Target, the TRAM domain of ribosomal protein uS12 methylthiotransferase RimO from Cutibacterium acnes: EDRIGTRGRVMVEEIDEAVIGRAEHQGPEVDGCVTLVDAAAVSVGDIVDVEFVGSDGVDLVARPAN

Starting antibody Fv: VH: QVQLVQSGAEVKKPGASVKVSCKASGYTFLMYFMEWVRQAPRQGLEWMGEILPILGLIRLNQKFKDRVTMTRDTSTSTVYMELSSLRSEDTAVYYCARLSGLGMFDYWGQGTLVTVSS VL: DIVMTQTPLSLSVTPGQPASISCRSSQSLLDSDGYTLLYWYLHKPGQPPQLLIYEVSNRFSGVPDRFSGSGSGTDFTLKISRVEAEDVGVYYCMQNLELPVTFGGGTKVEIK

Predicted complex (target, then binder):
């Protein structure tokens, strides 16, 4: 929640109906993930600069940084 | 296959409201901001605002903030833009568009003509 | 608000000849991560606008290579190396660096 309005980097881990990744500060055993919105041409393993815009339950929601 | 289909043309009187719909298909509706842009006769394009369906997060052009309401219906993959207190200057074609990447409007609806007769 | 100024207002081009459209912004469109958030759209008669170029110089999927974009800071150009009949319409530049998103006034391209 305190991350909203801030920037960070997200590594893409899964691409299905949603693009899901982890922020730099999250460990592999953290329950929450980052949902990447507005994604264009991303692949698993990509590191994307983002802005955090909200949360959906325990997961953060981020968009590509501008 | 990304497709944005908008509701049909409307004729309104000054002071009324209009609600334009934009139904999305061919992509994951929740995961992309939807933009609204209008074009008045013989004028350019004017951004009105945007909504992110997963959060219901809305950002509006300050010019319209008191007159525009945006909503979404996730069960039908549809966004709505409602403009109230209509004036003749609001006569325009209204477009929805999907935002992708760092800010590109990559797919657009067919447009909805709204005519406000004074 | 960032003001976007396009020149010329219209072009009448012989088929097969080049065309060049200028767009200037009232402030730099460079973001903090080094991206320049300038976009070009074509609005053909009877169709919705379509994206041509994103982030100054990248062609969107399906856009012919006769379209190219260039520029930096506040000064940007769209070029069509050989104008074809299907290129007729109004071209708009757009910035999405800060809200409100703003467009240039448009450049009408027609075949003479």
């Amino acid at each position: 929640e305190d991350r909203i309005g801030t920037r960070g980097r997200v590594m893409v881990e899964e691409i299905d109906e949603a693009v899901i990744g982890r922020a730099e500060h999250q460990g592999p055993e953290v329950d929450g993930c980052v949902t990447l919105v507005d994604a264009a041409a991303v692949s698993v393993g990509d590191i994307v600069d983002v802005e955090f815009v909200g949360s959906d339950g325990v997961d953060l929601v981020a968009r590509p940084a501008n | 296959q990304v497709q944005l289909v908008q509701s049909g043309a409307e004729v309104k009187k000054p002071g009324a409201s209009v609600k334009v719909s934009c139904k999305a298909s061919g992509y994951t509706f929740l995961m992309y901001f939807m933009e609204w842009v209008r074009q008045a006769p013989r004028q350019g394009l004017e951004w009105m605002g945007e909504i992110l369906p997963i959060l219901g997060l809305i950002r509006l052009n300050q010019k319209f903030k008191d007159r525009v309401t945006m909503t979404r219906d996730t069960s039908t993959s549809t966004v709505y833009m409602e403009l109230s207190s209509l004036r003749s200057e609001d006569t325009a074609v209204y477009y929805c568009a999907r935002l992708s990447g760092l800010g590109m409007f990559d797919y657009w609806g067919q447009g909805t003509l709204v005519t406000v007769s004074s | 608000d960032i003001v976007m100024t396009q020149t010329p207002l219209s072009l009448s081009v012989t088929p097969g000849q080049p065309a060049s459209i200028s767009c200037r912004s009232s402030q730099s469109l460079l973001d903090s991560d080094g991206y320049t958030l300038l976009y070009w759209y074509l609005h053909k008669p009877g169709q919705p606008p379509q994206l041509l170029i994103y982030e100054v110089s990248n062609r969107f999927s399906g856009v012919p290579d006769r379209f190219s974009g260039s520029g930096s800071g506040t000064d940007f150009t769209l070029k069509i190396s050989r104008v074809e009949a299907e290129d007729v319409g109004v071209y708009y530049c757009m910035q999405n660096l800060e809200l409100p998103v703003t467009f240039g006034g448009g450049t009408k391209v027609e075949i003479k």

The site spans several target strands and loops. It offers nonpolar surface at Val37, Val53 and Val61, charged side chains including Arg7, Glu17, Asp38 and Arg63, and a terminal stretch from Pro64 to Asn66. Antibody residues are always marked heavy or light, and unmarked residues belong to the target. Numbering runs sequentially along each chain.

All structures here are computer models, and every effect on binding is predicted from them rather than measured.

## Heavy L99I

Q: Heavy Leu99, in CDR-H3, rests against target Asp38. What follows from L99I, which moves the side chain's branch closer to the backbone?

A: Predicted binding is much stronger, and this variant becomes the working design. Heavy Ile99 only grazes Asp38 and Arg63. Elsewhere, heavy Phe33 gains contact with Val37 and heavy Arg59 forms a salt bridge with Glu51, while heavy Leu55 leaves Val53. The benefit may therefore come from how the surrounding loops settle.

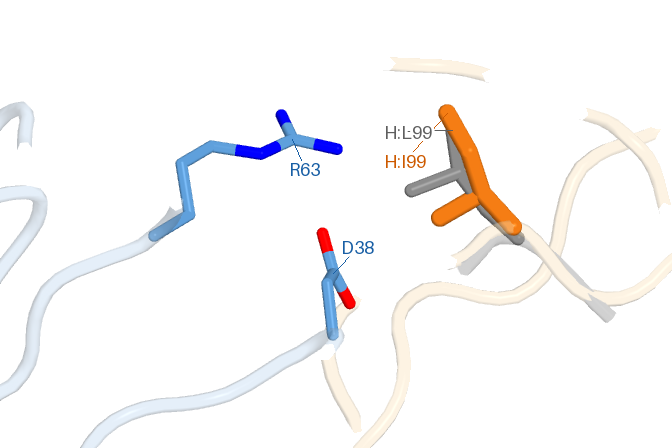
Heavy L99I, with the old side chain in gray, the new one in orange, and target Asp38 and Arg63 in blue. Each close-up shows one of several predicted models, with close polar atoms joined by dashes; the description keeps to bonds found in a majority of the models.

## Heavy M31G

Q: Heavy Met31, in CDR-H1, lies against Ala18 and Thr35, and its backbone hydrogen-bonds to that of Asp38. What does M31G do?

A: The variant ranks far lower and is dropped. The antibody can no longer be placed reliably on the target. Glycine removes the nonpolar side chain and makes the backbone more flexible, either of which could loosen the hold on Asp38.

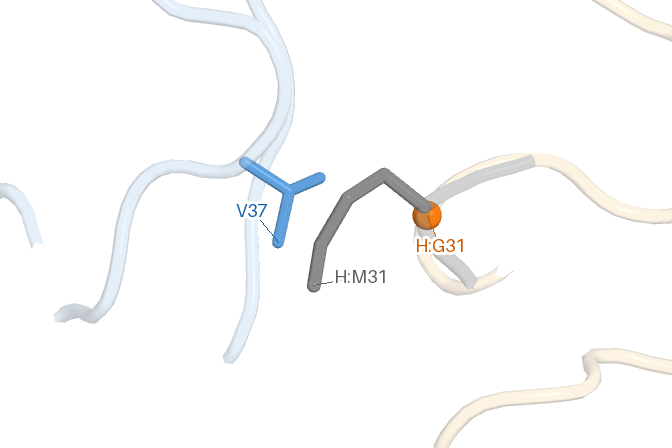
Heavy M31G near target Val37, with the earlier binder overlaid on the new pose.

## Heavy L57F

Q: Heavy Leu57, in CDR-H2, contacts Val53. How does the larger, aromatic side chain of L57F compare?

A: Predicted binding is slightly weaker, so leucine stays. Heavy Phe57 hardly reaches Val53, although heavy Leu55 regains that contact and light Asp31 and light Ser32 add hydrogen bonds to Asn66. A flat ring probably fits against this valine less well than leucine does.

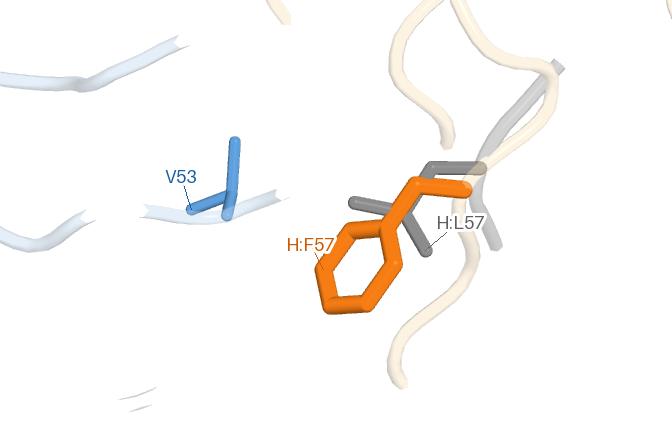
Heavy L57F beside target Val53.

## Heavy G101R

Q: Heavy Gly101, in CDR-H3, shares a backbone-to-backbone hydrogen bond with Asp38. What happens when G101R puts a positive side chain near that acidic residue?

A: Predicted binding is far weaker, and glycine is retained. No dependable bound arrangement emerges, so there are no contacts to explain the loss. Arginine's long, charged side chain may be hard to accommodate here, even with an opposite charge nearby.

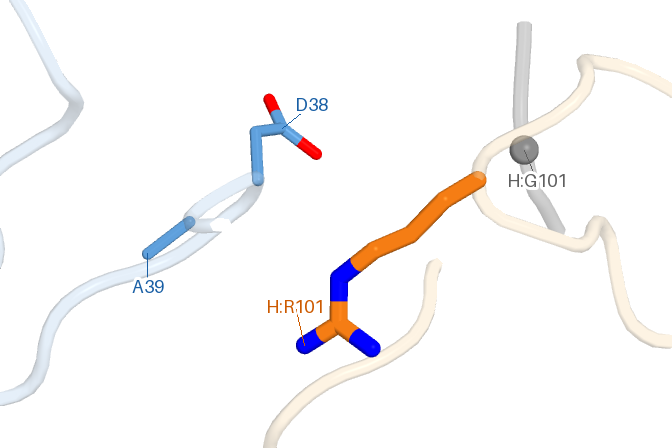
Heavy G101R near target Asp38 and Ala39, with the earlier binder overlaid on the new pose.

## Light S32Y

Q: Light Ser32, in CDR-L1, hydrogen-bonds to Arg7. S32Y carries the hydroxyl farther out on a ring. Does the ranking move?

A: It stays about level, and serine is kept. Light Tyr32 gives up the Arg7 bond and pairs its backbone with that of Asn66. One polar contact seems to offset the other.

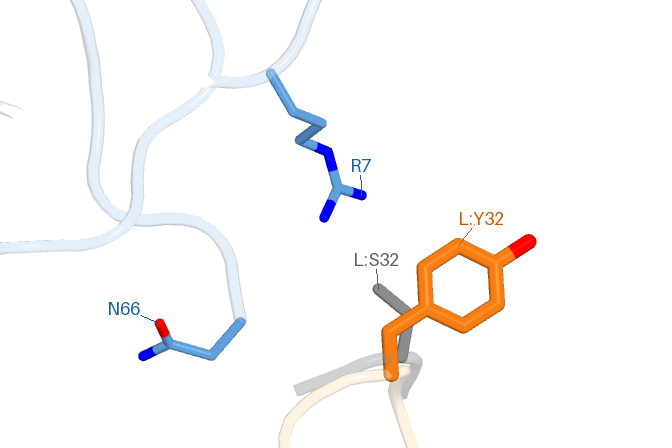
Light S32Y with target Arg7 and Asn66.

## Heavy L55V

Q: In the working design, heavy Leu55 of CDR-H2 lies across Gly54, Asp56 and Val61. What is the effect of L55V, which is still nonpolar but one carbon smaller?

A: This variant ranks much lower and is set aside. Its position on the target becomes uncertain. Leucine's reach is probably needed to cover these strands, and a shorter side chain branched next to the backbone may fall short. A conservative substitution can have a large effect.

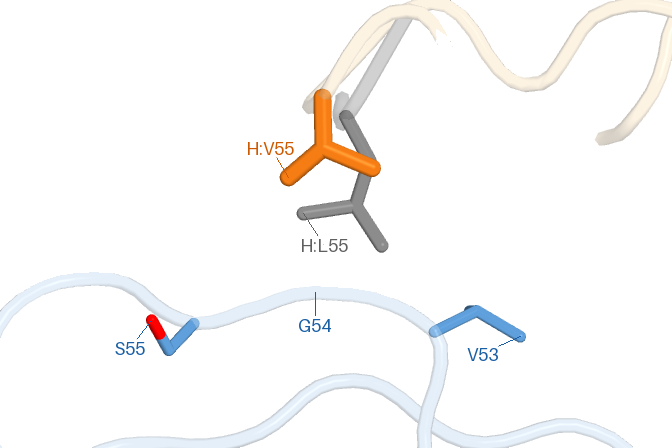
Heavy L55V near target Val53, Gly54 and Ser55, with the earlier binder overlaid on the new pose.

## Heavy T28N

Q: Heavy Thr28, in CDR-H1, leans on Glu17 and hydrogen-bonds to its backbone. How does T28N fare?

A: Predicted binding is essentially unchanged, and threonine remains. Heavy Asn28 keeps the hydrogen bond without the packing, which suggests that the packing contributes little.

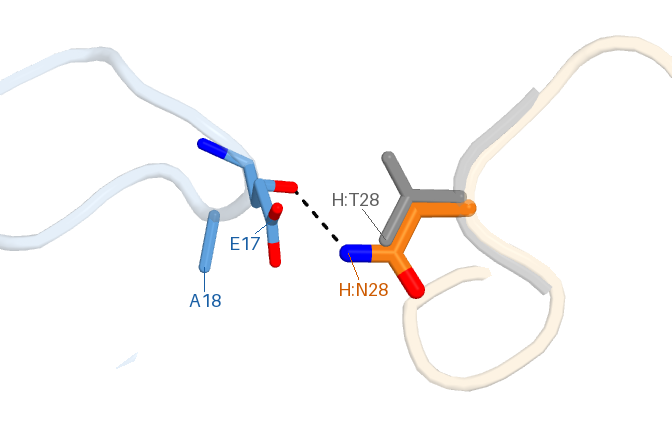
Heavy T28N beside target Glu17 and Ala18.

## Heavy F33Y

Q: Heavy Phe33, in CDR-H1, touches Val37 and Arg63 while its backbone hydrogen-bonds to Asp38. What comes of adding a hydroxyl with F33Y?

A: Weaker binding is predicted, so the substitution is not kept. Heavy Tyr33 makes the same contacts, but the salt bridge from heavy Arg59 to Glu51 disappears. New hydrogen bonds from heavy Thr28 to Glu17 and from light Asp33 to Asn66 apparently do not compensate. Making room for the hydroxyl may shift the interface, though the contacts leave the cause unclear.

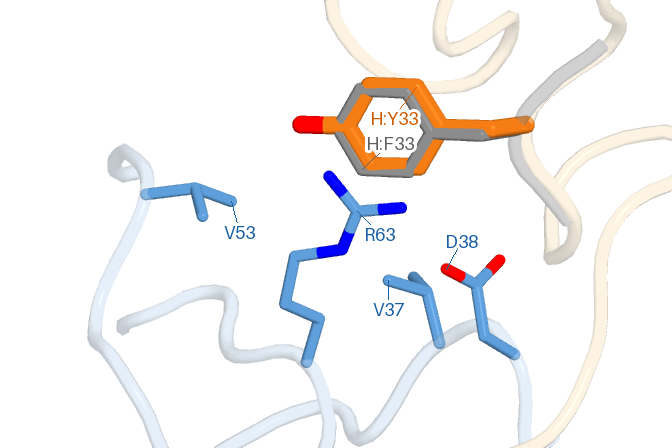
Heavy F33Y among target Val37, Asp38, Val53 and Arg63.

## Heavy F33T

Q: F33T replaces the ring of heavy Phe33, which lies against Val37 and Arg63, with a small polar side chain. Where does this variant rank?

A: It ranks higher and becomes the working design. Heavy Thr33 loses the ring's contacts but hydrogen-bonds to Asp38 through both its backbone and its side chain. Heavy Ile99 now presses on Asp38, heavy Leu55 reaches Val53, and light Ser32 bonds to the Asn66 backbone. Unlike tyrosine's distant hydroxyl, threonine's seems well placed for the aspartate.

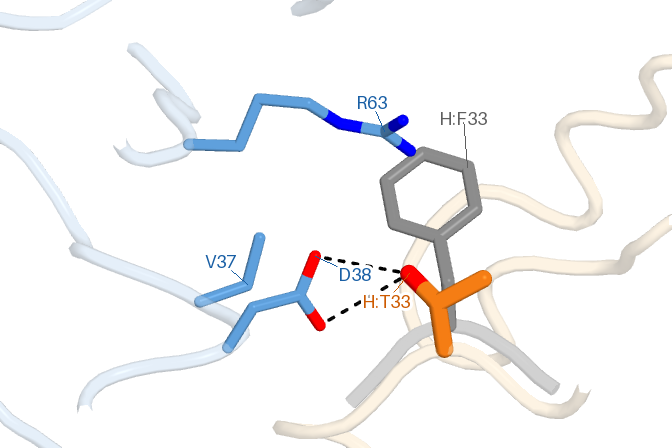
Heavy F33T with target Val37, Asp38 and Arg63.

## Heavy M104D

Q: Heavy Met104, in CDR-H3, only brushes Ala40. What does the negative charge of M104D do?

A: The ranking hardly moves, and methionine stays. Heavy Asp104 has no lasting contact with the target. Asn66 gains contacts with heavy Leu102 and light Asn96 and loses others with light Ser32 and light Asp33. Heavy position 104 appears to contribute little directly.

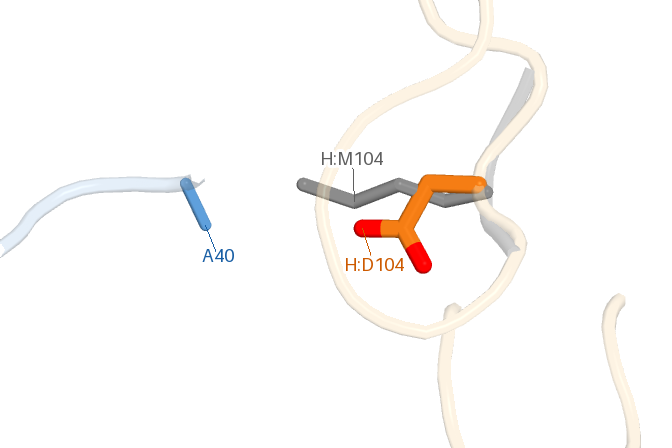
Heavy M104D near target Ala40.

## Heavy T28K

Q: Heavy Thr28 still touches Glu17 and bonds to its backbone. How does T28K, with a charge opposite to the glutamate's, compare?

A: The two designs rank about equally, so threonine is retained. Heavy Lys28 lies against Glu17 and forms a salt bridge with it, but loses the backbone bond. The cost of drawing charged groups away from water may cancel what the pairing gains.

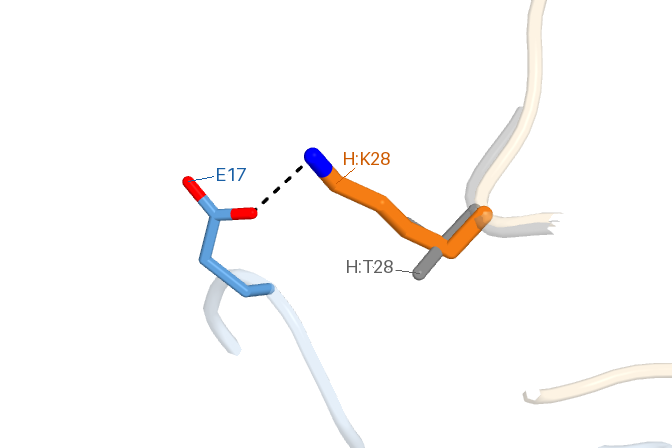
Heavy T28K beside target Glu17.

## Light D31N

Q: Light Asp31, in CDR-L1, touches Asn66 and hydrogen-bonds to it. D31N keeps the shape and removes the charge. What is the result?

A: Predicted binding is stronger, and the substitution joins the working design. Light Asn31 stays against Asn66 and bonds to its backbone, and the backbone of light Asn96 also bonds to Asn66. Light Ser32 and light Asp33 switch from Asn66 to Arg7, making a hydrogen bond and a salt bridge respectively. An amide can donate hydrogen bonds where a carboxylate cannot, which plausibly suits Asn66 and frees the neighbors for Arg7.

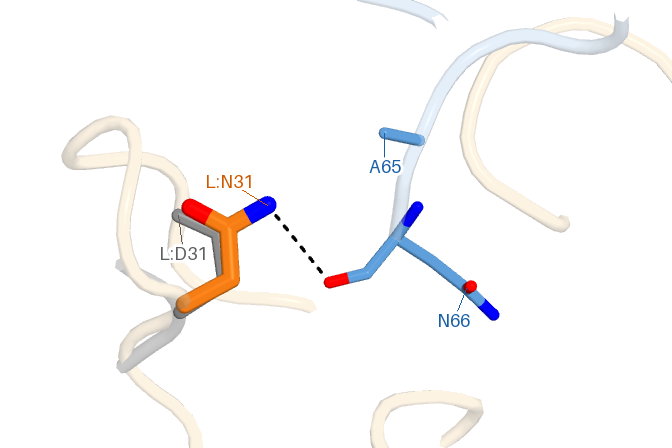
Light D31N with target Ala65 and Asn66.

## Heavy T33F

Q: Heavy Thr33 holds Asp38 through backbone and side chain. With light Asn31 now present, what happens when T33F restores phenylalanine?

A: Predicted binding is about the same, and threonine stays. Heavy Phe33 loses the side-chain bond but recovers Val37 and Arg63, and heavy Arg59 again pairs with Glu51. Threonine's earlier advantage thus seems to depend on the rest of the design, for reasons the contacts do not reveal.

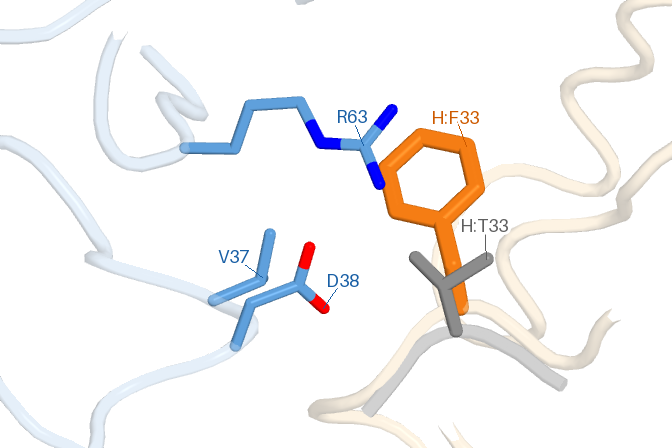
Heavy T33F with target Val37, Asp38 and Arg63.

## Heavy R59D

Q: Heavy Arg59, in CDR-H2, sits close to another positive residue, target Arg63. What does reversing its charge with R59D do?

A: The variant ranks slightly lower and is not carried forward. The like-charge pairing is gone, but heavy Asp59 finds no stable partner on the target. Aspartate may be too short to reach Arg63, though that alone does not explain the small loss.

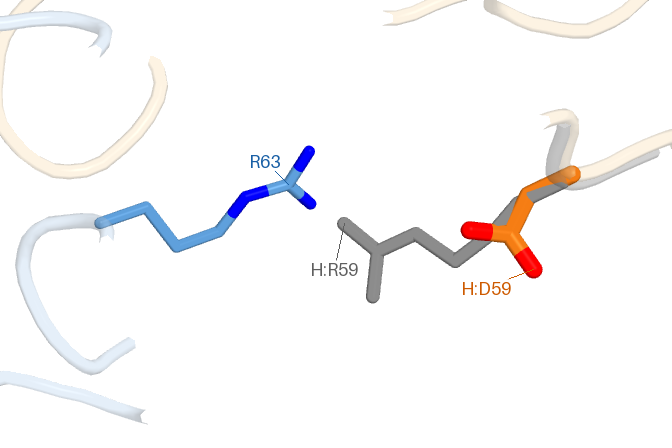
Heavy R59D near target Arg63.

## Heavy G101F

Q: Heavy Gly101 still pairs its backbone with that of Asp38. How does G101F, a bulky but uncharged substitution, fare?

A: It roughly ties with the working design, which keeps glycine. Heavy Phe101 trades the Asp38 bond for packing against Val42 and Pro64. Heavy Ser100 gains backbone bonds to Ala39 and Ala40, while heavy Tyr32 loses its bond to Ala39. Bulk alone therefore seems unlikely to explain the arginine result, although that variant came from an earlier working design.

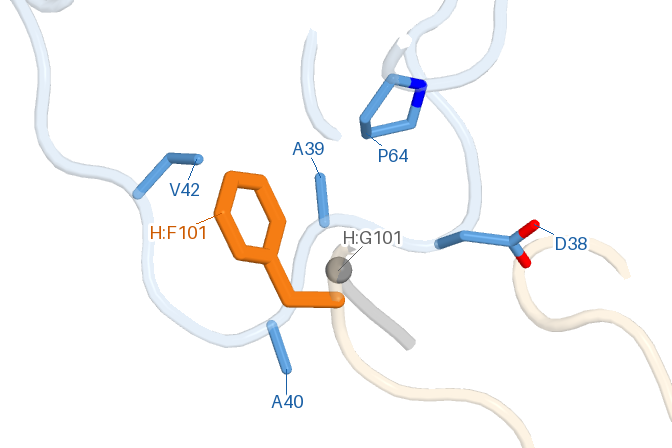
Heavy G101F among target Asp38, Ala39, Ala40, Val42 and Pro64.

## Heavy L102G

Q: Heavy Leu102, in CDR-H3, covers Pro64 and Ala65. What follows when L102G removes its side chain?

A: Little changes in predicted binding, and leucine is kept. Heavy Gly102 makes a backbone-to-backbone bond with Asn66, light Asp33 meets Ala65, and light Tyr35 bonds to Asp49, while some light-chain contacts with Asn66 lapse. Rearrangement seems to make up for the lost packing.

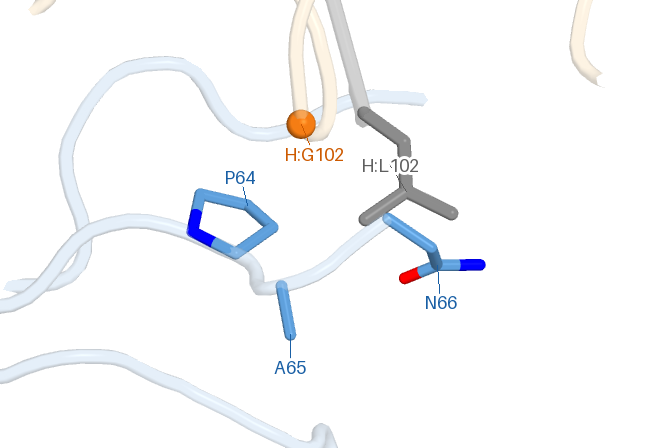
Heavy L102G with target Pro64, Ala65 and Asn66.

## The resulting design

The best design overall carries heavy F33T/L99I and light D31N. It ranks far higher than the starting antibody, and its interface is modelled with confidence.

Its sequence: VH: QVQLVQSGAEVKKPGASVKVSCKASGYTFLMYTMEWVRQAPRQGLEWMGEILPILGLIRLNQKFKDRVTMTRDTSTSTVYMELSSLRSEDTAVYYCARISGLGMFDYWGQGTLVTVSS VL: DIVMTQTPLSLSVTPGQPASISCRSSQSLLNSDGYTLLYWYLHKPGQPPQLLIYEVSNRFSGVPDRFSGSGSGTDFTLKISRVEAEDVGVYYCMQNLELPVTFGGGTKVEIK

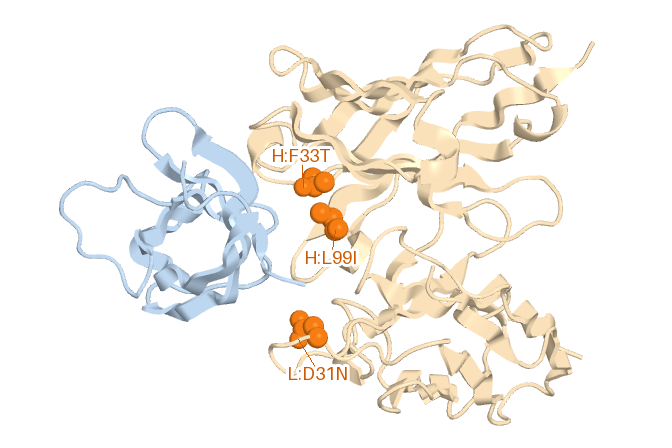
The final complex, with the target in pale blue, the antibody in pale orange and the substituted side chains as orange spheres.

## What this target wants

The predictions favor a binder that surrounds target Asp38, with backbone hydrogen bonds from heavy positions 31, 33 and 101, and isoleucine over leucine at heavy 99. Heavy 33 can be threonine, which bonds to Asp38, or, with light Asn31 present, phenylalanine, which covers Val37 and Arg63.

They also favor nonpolar side chains with enough reach: heavy Met31 against Ala18 and Thr35, and heavy Leu55 and Leu57 over the surface around Val53. At the target's terminus, they prefer a neutral amide at light 31 facing Asn66, with light Ser32 and light Asp33 meeting Arg7.

The main choices to avoid, by these predictions, are glycine at heavy 31, valine at heavy 55 and arginine at heavy 101. Tyrosine at heavy 33 carries a plain cost, and phenylalanine at heavy 57 or aspartate at heavy 59 a slight one. Heavy 28, 102 and 104 and light 32 tolerate the substitutions tried, as heavy 101 tolerates phenylalanine. Simply placing an opposite charge near Glu17, Asp38 or Arg63 brings no predicted gain.